The target is an HK97 gp10 family phage protein.

Target sequence: MPRVTWNGEALAARILSSVVDGAEEWARADAMPLAVENCPIDQGALRGSQTVKREDNSVIMGFGGQAAPYALIVHEDQTVYHPVGKAKFLEDSFNEKLPDLPEKIVNRIKGSL

Starting binder sequence: MKEFYLKLLKKGMFVFRIRASKIKEGNRVFFKLEFEFIKAKDPKEYKEKKSIYIPEEYIEEILQ

Backbone model:
Amino acid sequence: MPRVTWNGEALAARILSSVVDGAEEWARADAMPLAVENCPIDQGALRGSQTVKREDNSVIMGFGGQAAPYALIVHEDQTVYHPVGKAKFLEDSFNEKLPDLPEKIVNRIKGSL
Amino acid sequence: MKEFYLKLLKKGMFVFRIRASKIKEGNRVFFKLEFEFIKAKDPKEYKEKKSIYIPEEYIEEILQ
């Protein structure tokens, strides 16, 4: 490969895009799958309301919408026992998988340059 | 920014957002990852944020 000279703005934009790509891959492959597994199954529409979406330099992970408008209530109510799944299913899954995020980002940065 | 999240809340969604940006502090450049969990129920939870910073020089090391 030809030698790449640091061209501040162009290179920084590619790096930023790779960081977002890595975060999106992590969300789709690591965090959301665990969040779905931890999502209570007695509300089938809730699991189906999973969303991972990229908007500009952001990655958005969520549950709910018109099919499952109760999603936040289920997520936050720790007083209910669930035989499968639990409250805080998105938040806890995000935190559990967060240590894997740096590797996804590094791999994307290396692959883009 | 608040208005976008209020729109999501009105649709009955709650979300976790990862936002990447480039920042300069003095002579140094950082790539910032901001993590925000938006809870529909409590407006002050809209601003629960955590950030990590990736210095440009770490990326230069990766590229070597």

All structures and binding effects described here are computed predictions, not measurements.

## Design 1

The binder's leucine 33 is mutated to tryptophan and isoleucine 59 to valine. Leu33 rests on target Val19, and Ile59 on target Ile15 and Ile109. Predicted affinity decreases sharply, so the starting binder remains the working design. The complex cannot be modelled reliably, leaving no contacts to explain the loss.

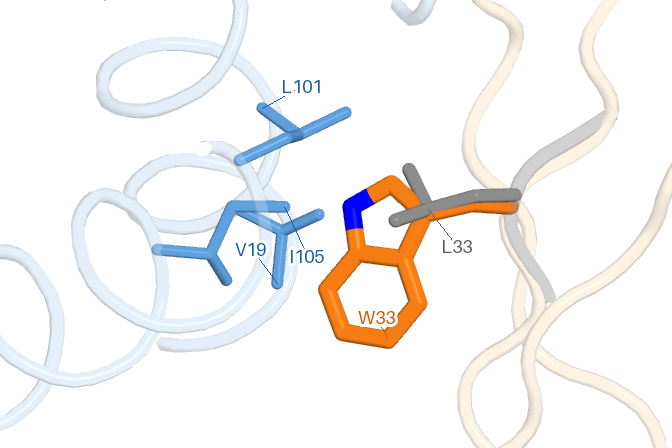
Leucine 33 to tryptophan (old side chain gray, new orange), with target Val19, Leu101 and Ile105 (blue). These views use one predicted model apiece and draw its polar contacts as dashes; only those that persist from model to model count as bonds in the text.

## Design 2

Glycine 12 changes to leucine and alanine 20 to serine. Their backbones hydrogen-bond to target Gly65 and Asn57, respectively. The predicted effect is negative. Both bonds persist and Leu12 adds packing against target Gly65 and Pro69, so the local contacts offer no clear cause.

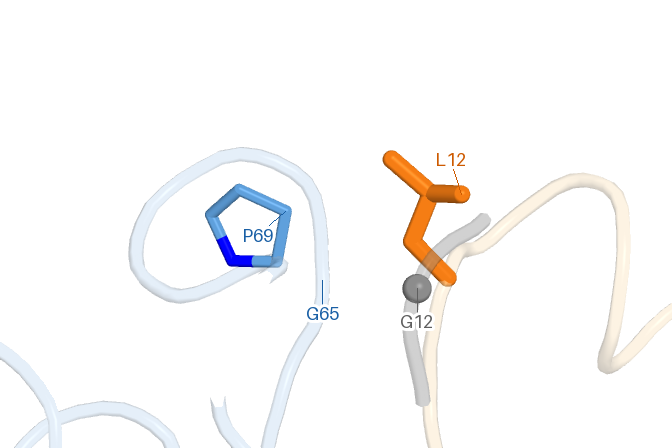
Glycine 12 to leucine, with target Gly65 and Pro69.

## Design 3

Phenylalanines 31 and 35 both change to leucine. Phe31 touches target Ala12, Ile15 and Leu16, while Phe35 touches target Phe94, Leu98 and Leu101. Computed binding goes down. Leu31 only grazes the target and Leu35 loses target Leu101, suggesting that these helical surfaces need larger side chains.

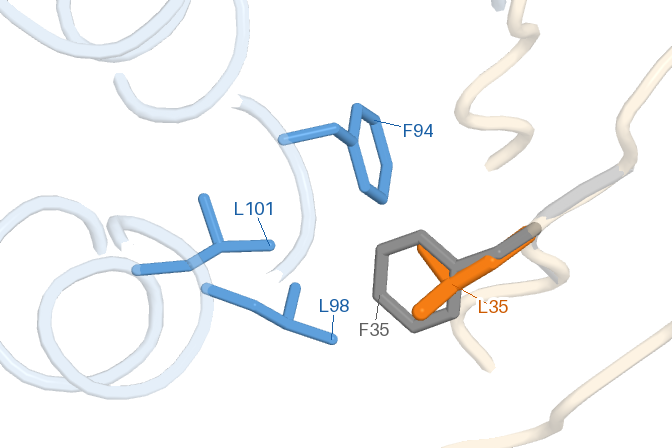
Phenylalanine 35 to leucine, with target Phe94, Leu98 and Leu101.

## Design 4

The mutations are phenylalanine 4 to glutamate and lysine 22 to arginine. Phe4, in the first helix, contacts target Glu55 and Ile60; Lys22 touches target Ala12 and forms a salt bridge with target Glu9. Predicted affinity increases, and both mutations enter the working design.

Glu4 lies against target Lys53 and Glu55, making a backbone hydrogen bond to the latter. Arg22 keeps the Ala12 contact but not the salt bridge. Placing a negative charge near Lys53 may help, although neither mutation is tested alone.

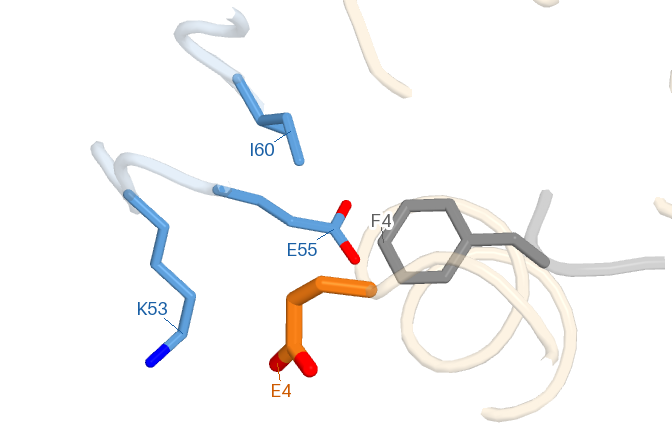
Phenylalanine 4 to glutamate, with the old binder overlaid on the new pose beside target Lys53, Glu55 and Ile60.

## Design 5

Glutamate 4, beside target Lys53 and Glu55, changes to tyrosine, and alanine 20, bonded to target Asn57, to arginine. The predicted effect is strongly negative. Tyr4 retains the same contacts, while Arg20 reaches target Leu16 and Val19 and adds a hydrogen bond to Asn57. Crowding at position 20 or the lost charge at position 4 may outweigh these gains.

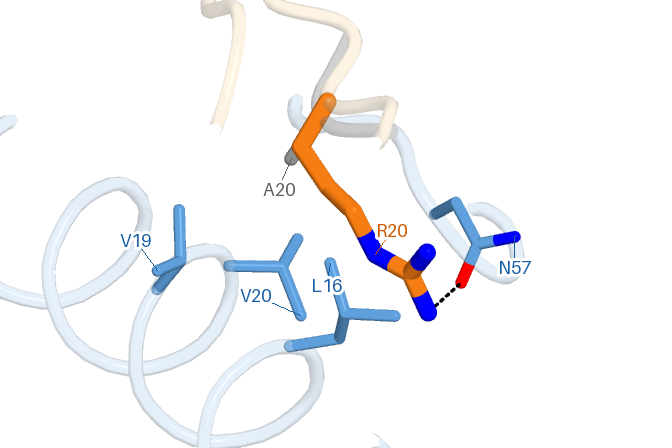
Alanine 20 to arginine, with target Leu16, Val19, Val20 and Asn57.

## Design 6

Isoleucine 18 changes to phenylalanine and alanine 20 to asparagine. Their backbones pair with target Val59 and Asn57, and Ile18 touches target Ala23, Trp26 and Phe94. Predicted affinity is lower. Phe18 leaves Trp26 and Phe94 for target Val19 and Val20, and Asn20 also meets Val19. The enlarged side chains may compete for space.

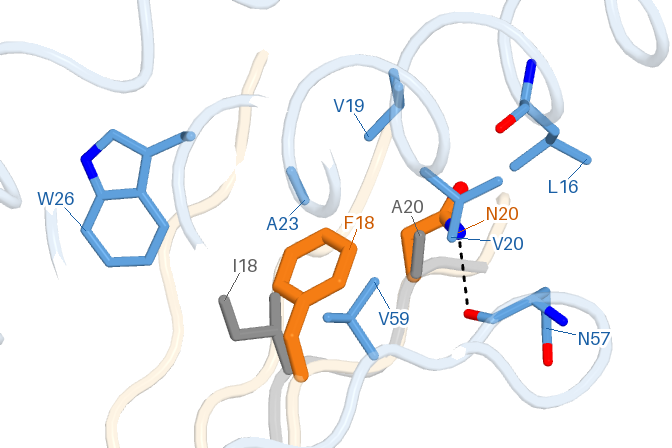
Isoleucine 18 to phenylalanine and alanine 20 to asparagine, with target Val19, Val20, Ala23, Trp26, Asn57 and Val59.

## Design 7

This design takes phenylalanine 14 to proline and leucine 63 to glutamate. Phe14 occupies a pocket of target Phe63, Ala71, Leu72, His75, Phe89 and Leu90; binder Leu63 meets target Ile109 and Leu113. The pair is predicted to be damaging. Pro14 falls short of Phe89 and Leu90, and Glu63 finds no lasting partner, so lost hydrophobic packing is the likely cause.

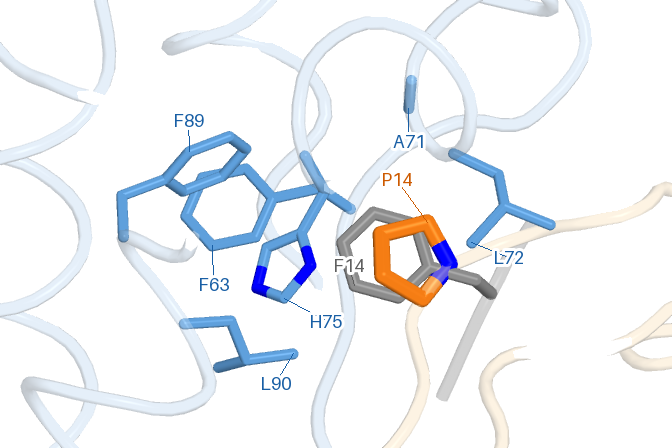
Phenylalanine 14 to proline, with target Phe63, Ala71, Leu72, His75, Phe89 and Leu90.

## Design 8

Lysine 11, which brushes target Gly65 and Gln66, changes to asparagine, and the pocket residue phenylalanine 14 to leucine. Computed binding is about the same, and neither mutation is kept. Asn11 remains peripheral. Leu14 loses packing against target Phe63 but still reaches target Phe89 and Leu90, suggesting that reach matters more here than aromaticity.

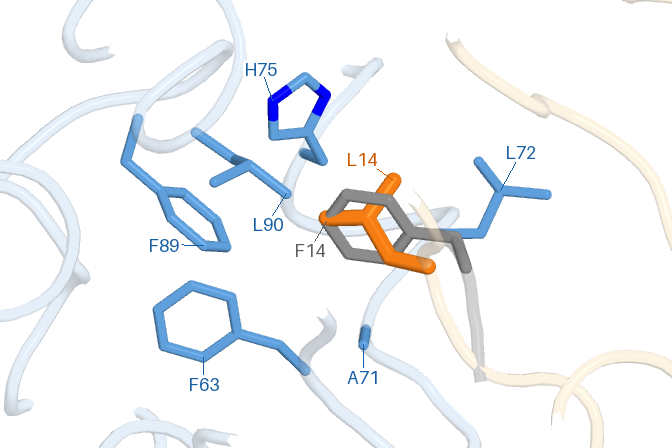
Phenylalanine 14 to leucine, with target Phe63, Ala71, Leu72, His75, Phe89 and Leu90.

## Design 9

Methionine 13 changes to phenylalanine and isoleucine 23 to valine. Met13, in a loop, covers target Thr51 and Gly62 through Gly64; Ile23 has no consistent target contact. The predicted effect is positive, and both mutations join the working design.

Phe13 trades Gly62 for target Gly65, and binder Leu8 gains contact with Thr51. Val23 stays off the interface, so a flat ring lying against glycine-rich backbone is a plausible, though unisolated, source of the gain.

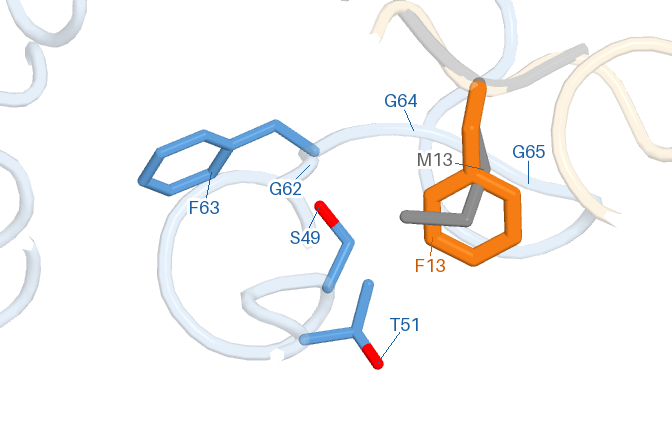
Methionine 13 to phenylalanine, with target Thr51 and Gly62 through Gly65.

## Design 10

Phenylalanine 14, in its pocket, changes to valine, and alanine 20, paired with target Asn57, to tryptophan. Computed binding goes down steeply. Val14 no longer packs against target Phe63, Phe89 or Leu90, while Trp20 meets target Leu16 and Val19. An underfilled pocket and excess bulk at position 20 may both contribute.

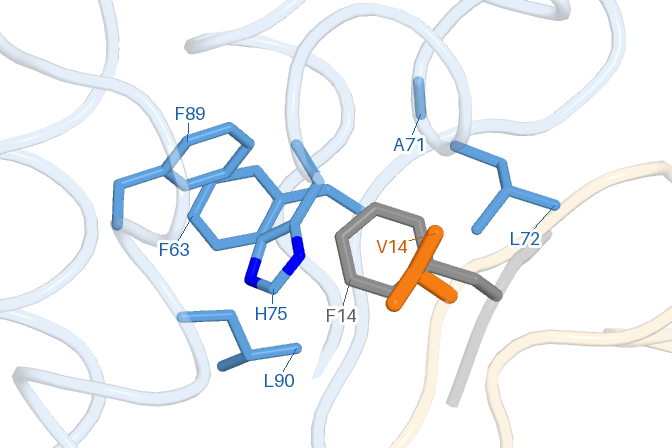
Phenylalanine 14 to valine, with target Phe63, Ala71, Leu72, His75, Phe89 and Leu90.

## Design 11

The mutations are isoleucine 18 to phenylalanine and lysine 39 to tyrosine. Ile18 contacts target Ala23, Trp26 and Val59; Lys39 touches target Leu72 and forms salt bridges with target Glu76 and Glu91. Predicted affinity decreases. Phe18 gains target Ala27, Met61 and Phe94, but Tyr39 retains only Leu72. Losing the salt bridges is probably costly, and the larger residue at position 18 may also fit poorly.

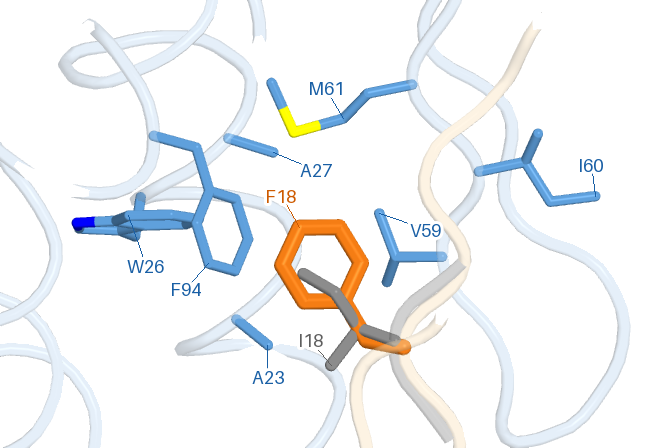
Isoleucine 18 to phenylalanine, with target Ala23, Trp26, Ala27, Val59, Met61 and Phe94.

## Design 12

Phenylalanine 37, against target Glu91, changes to tyrosine, and isoleucine 59, against target Ile15 and Ile109, to leucine. The combination is predicted to be damaging. Tyr37 only skims Glu91, and Leu59 loses Ile15. Isoleucine's shape may be better suited to bridging these target helices.

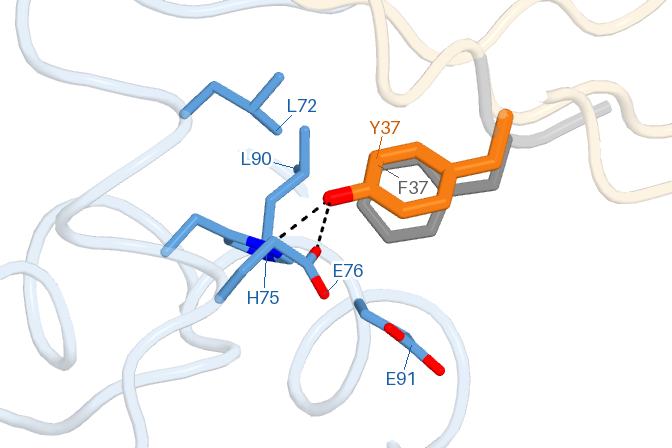
Phenylalanine 37 to tyrosine, with target Leu72, His75, Glu76, Leu90 and Glu91.

## Design 13

Lysine 11, near target Gly65 and Gln66, changes to arginine, and phenylalanine 37, on target Glu91, again to tyrosine. Predicted affinity is essentially unchanged, and the working design stands. Arg11 stays marginal, while Tyr37 contacts target Glu91 and Phe94 and hydrogen-bonds to target Asn95. This apparent tolerance of tyrosine points to Leu59 as the likelier liability in design 12.

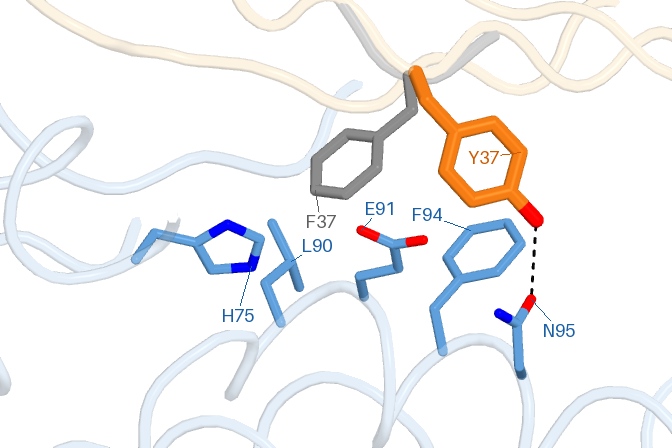
Phenylalanine 37 to tyrosine, with target Glu91, Phe94 and Asn95.

## Design 14

Alanine 20, bonded to target Asn57, changes to tyrosine, and isoleucine 59, between target Ile15 and Ile109, to leucine. Predicted affinity is lower. Leu59 again loses Ile15. Tyr20 spreads over target Leu16, Val19 and Val20, while binder Phe31 loses Leu16 and binder Leu33 loses Val19, suggesting that the ring displaces existing packing.

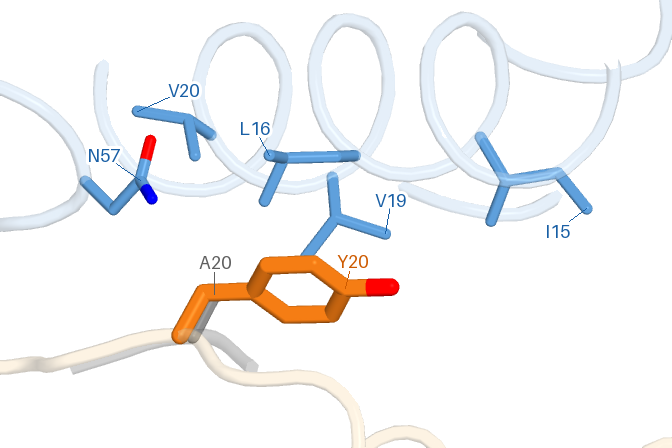
Alanine 20 to tyrosine, with target Leu16, Val19, Val20 and Asn57.

## Design 15

This design takes phenylalanine 31 to alanine and glutamate 56 to aspartate. Phe31 covers target Ile15, Leu16 and Val19, whereas Glu56 has no stable target partner. The predicted effect is negative. Ala31 reaches only Val19 and Asp56 remains unengaged, making the missing ring the likelier cause.

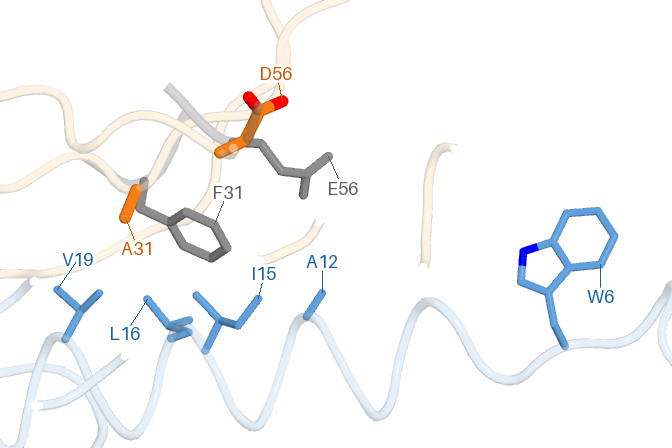
Phenylalanine 31 to alanine and glutamate 56 to aspartate, with target Trp6, Ile15, Leu16 and Val19.

## Design 16

Lysine 2, which grazes target Glu55, changes to methionine, and phenylalanine 31, on target Ile15, Leu16 and Val19, to tyrosine. Computed binding goes up, and the working design takes both mutations. Met2 makes no persistent target contact, and Tyr31 keeps Ile15 and Leu16. Aromatic packing is preserved, but the contacts do not explain the gain.

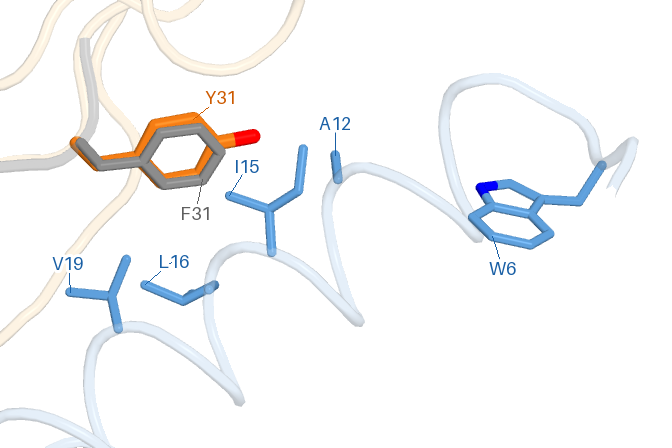
Phenylalanine 31 to tyrosine, with target Ile15, Leu16 and Val19.

## Design 17

Leucine 8 changes to tyrosine and alanine 40 to glycine. Leu8 rests on target Thr51 and Lys53, while Ala40 lies in a loop without regular target contact. Predicted affinity decreases. Gly40 lightly touches target Leu72. Tyr8 meets target Lys53 and Ile60 and hydrogen-bonds to target Glu55, while binder Glu4 loses Lys53 and Glu55, suggesting that the tyrosine pushes it aside.

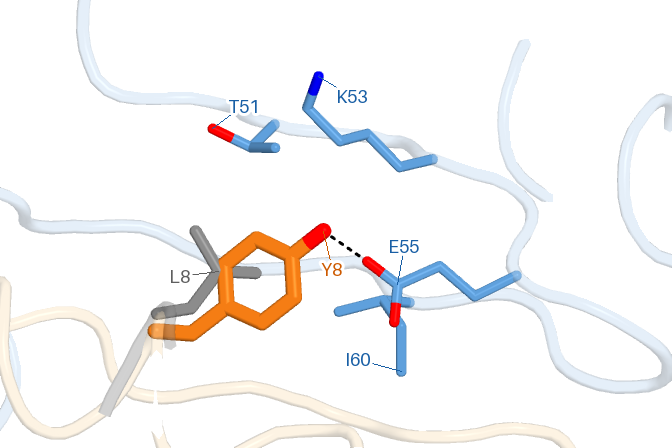
Leucine 8 to tyrosine, with target Thr51, Lys53, Glu55 and Ile60.

## What the predictions favor

Design 16 is the best overall, with much higher predicted affinity than the starting binder. It carries lysine 2 to methionine, phenylalanine 4 to glutamate, methionine 13 to phenylalanine, lysine 22 to arginine, isoleucine 23 to valine and phenylalanine 31 to tyrosine.

Final binder sequence: MMEEYLKLLKKGFFVFRIRASRVKEGNRVFYKLEFEFIKAKDPKEYKEKKSIYIPEEYIEEILQ

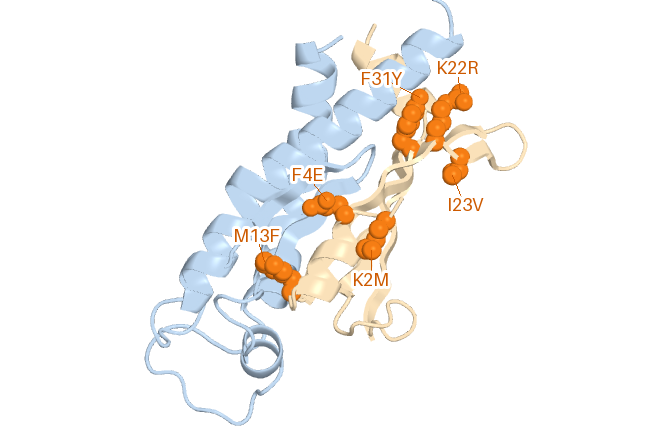
The final complex, with the target pale blue, the binder pale orange and mutated side chains as orange spheres.

The predictions favor a binder whose residues 12 to 20 pair through the backbone with target Asn57 to Gly65. Along this stretch they favor a ring at 13, phenylalanine or leucine at 14 to reach target Phe89 and Leu90, isoleucine at 18 and a small alanine at 20. Binder Phe16, never varied, covers target Met61 and Phe94.

Against the target's helices, the preferred binder has aromatic residues at 31, 35 and 37, leucine at 33 and 63, and isoleucine at 59. Its Glu4 sits near target Lys53, and its Lys39 pairs with target Glu76 and Glu91.

The predictions argue against enlarging binder positions 8, 18 or 20, underfilling the pocket at 14, removing the ring at 31 or losing the charge at 39. Added contacts often accompany lower predicted affinity, particularly when existing ones disappear. Because all mutations come in pairs, each single-position preference remains an inference.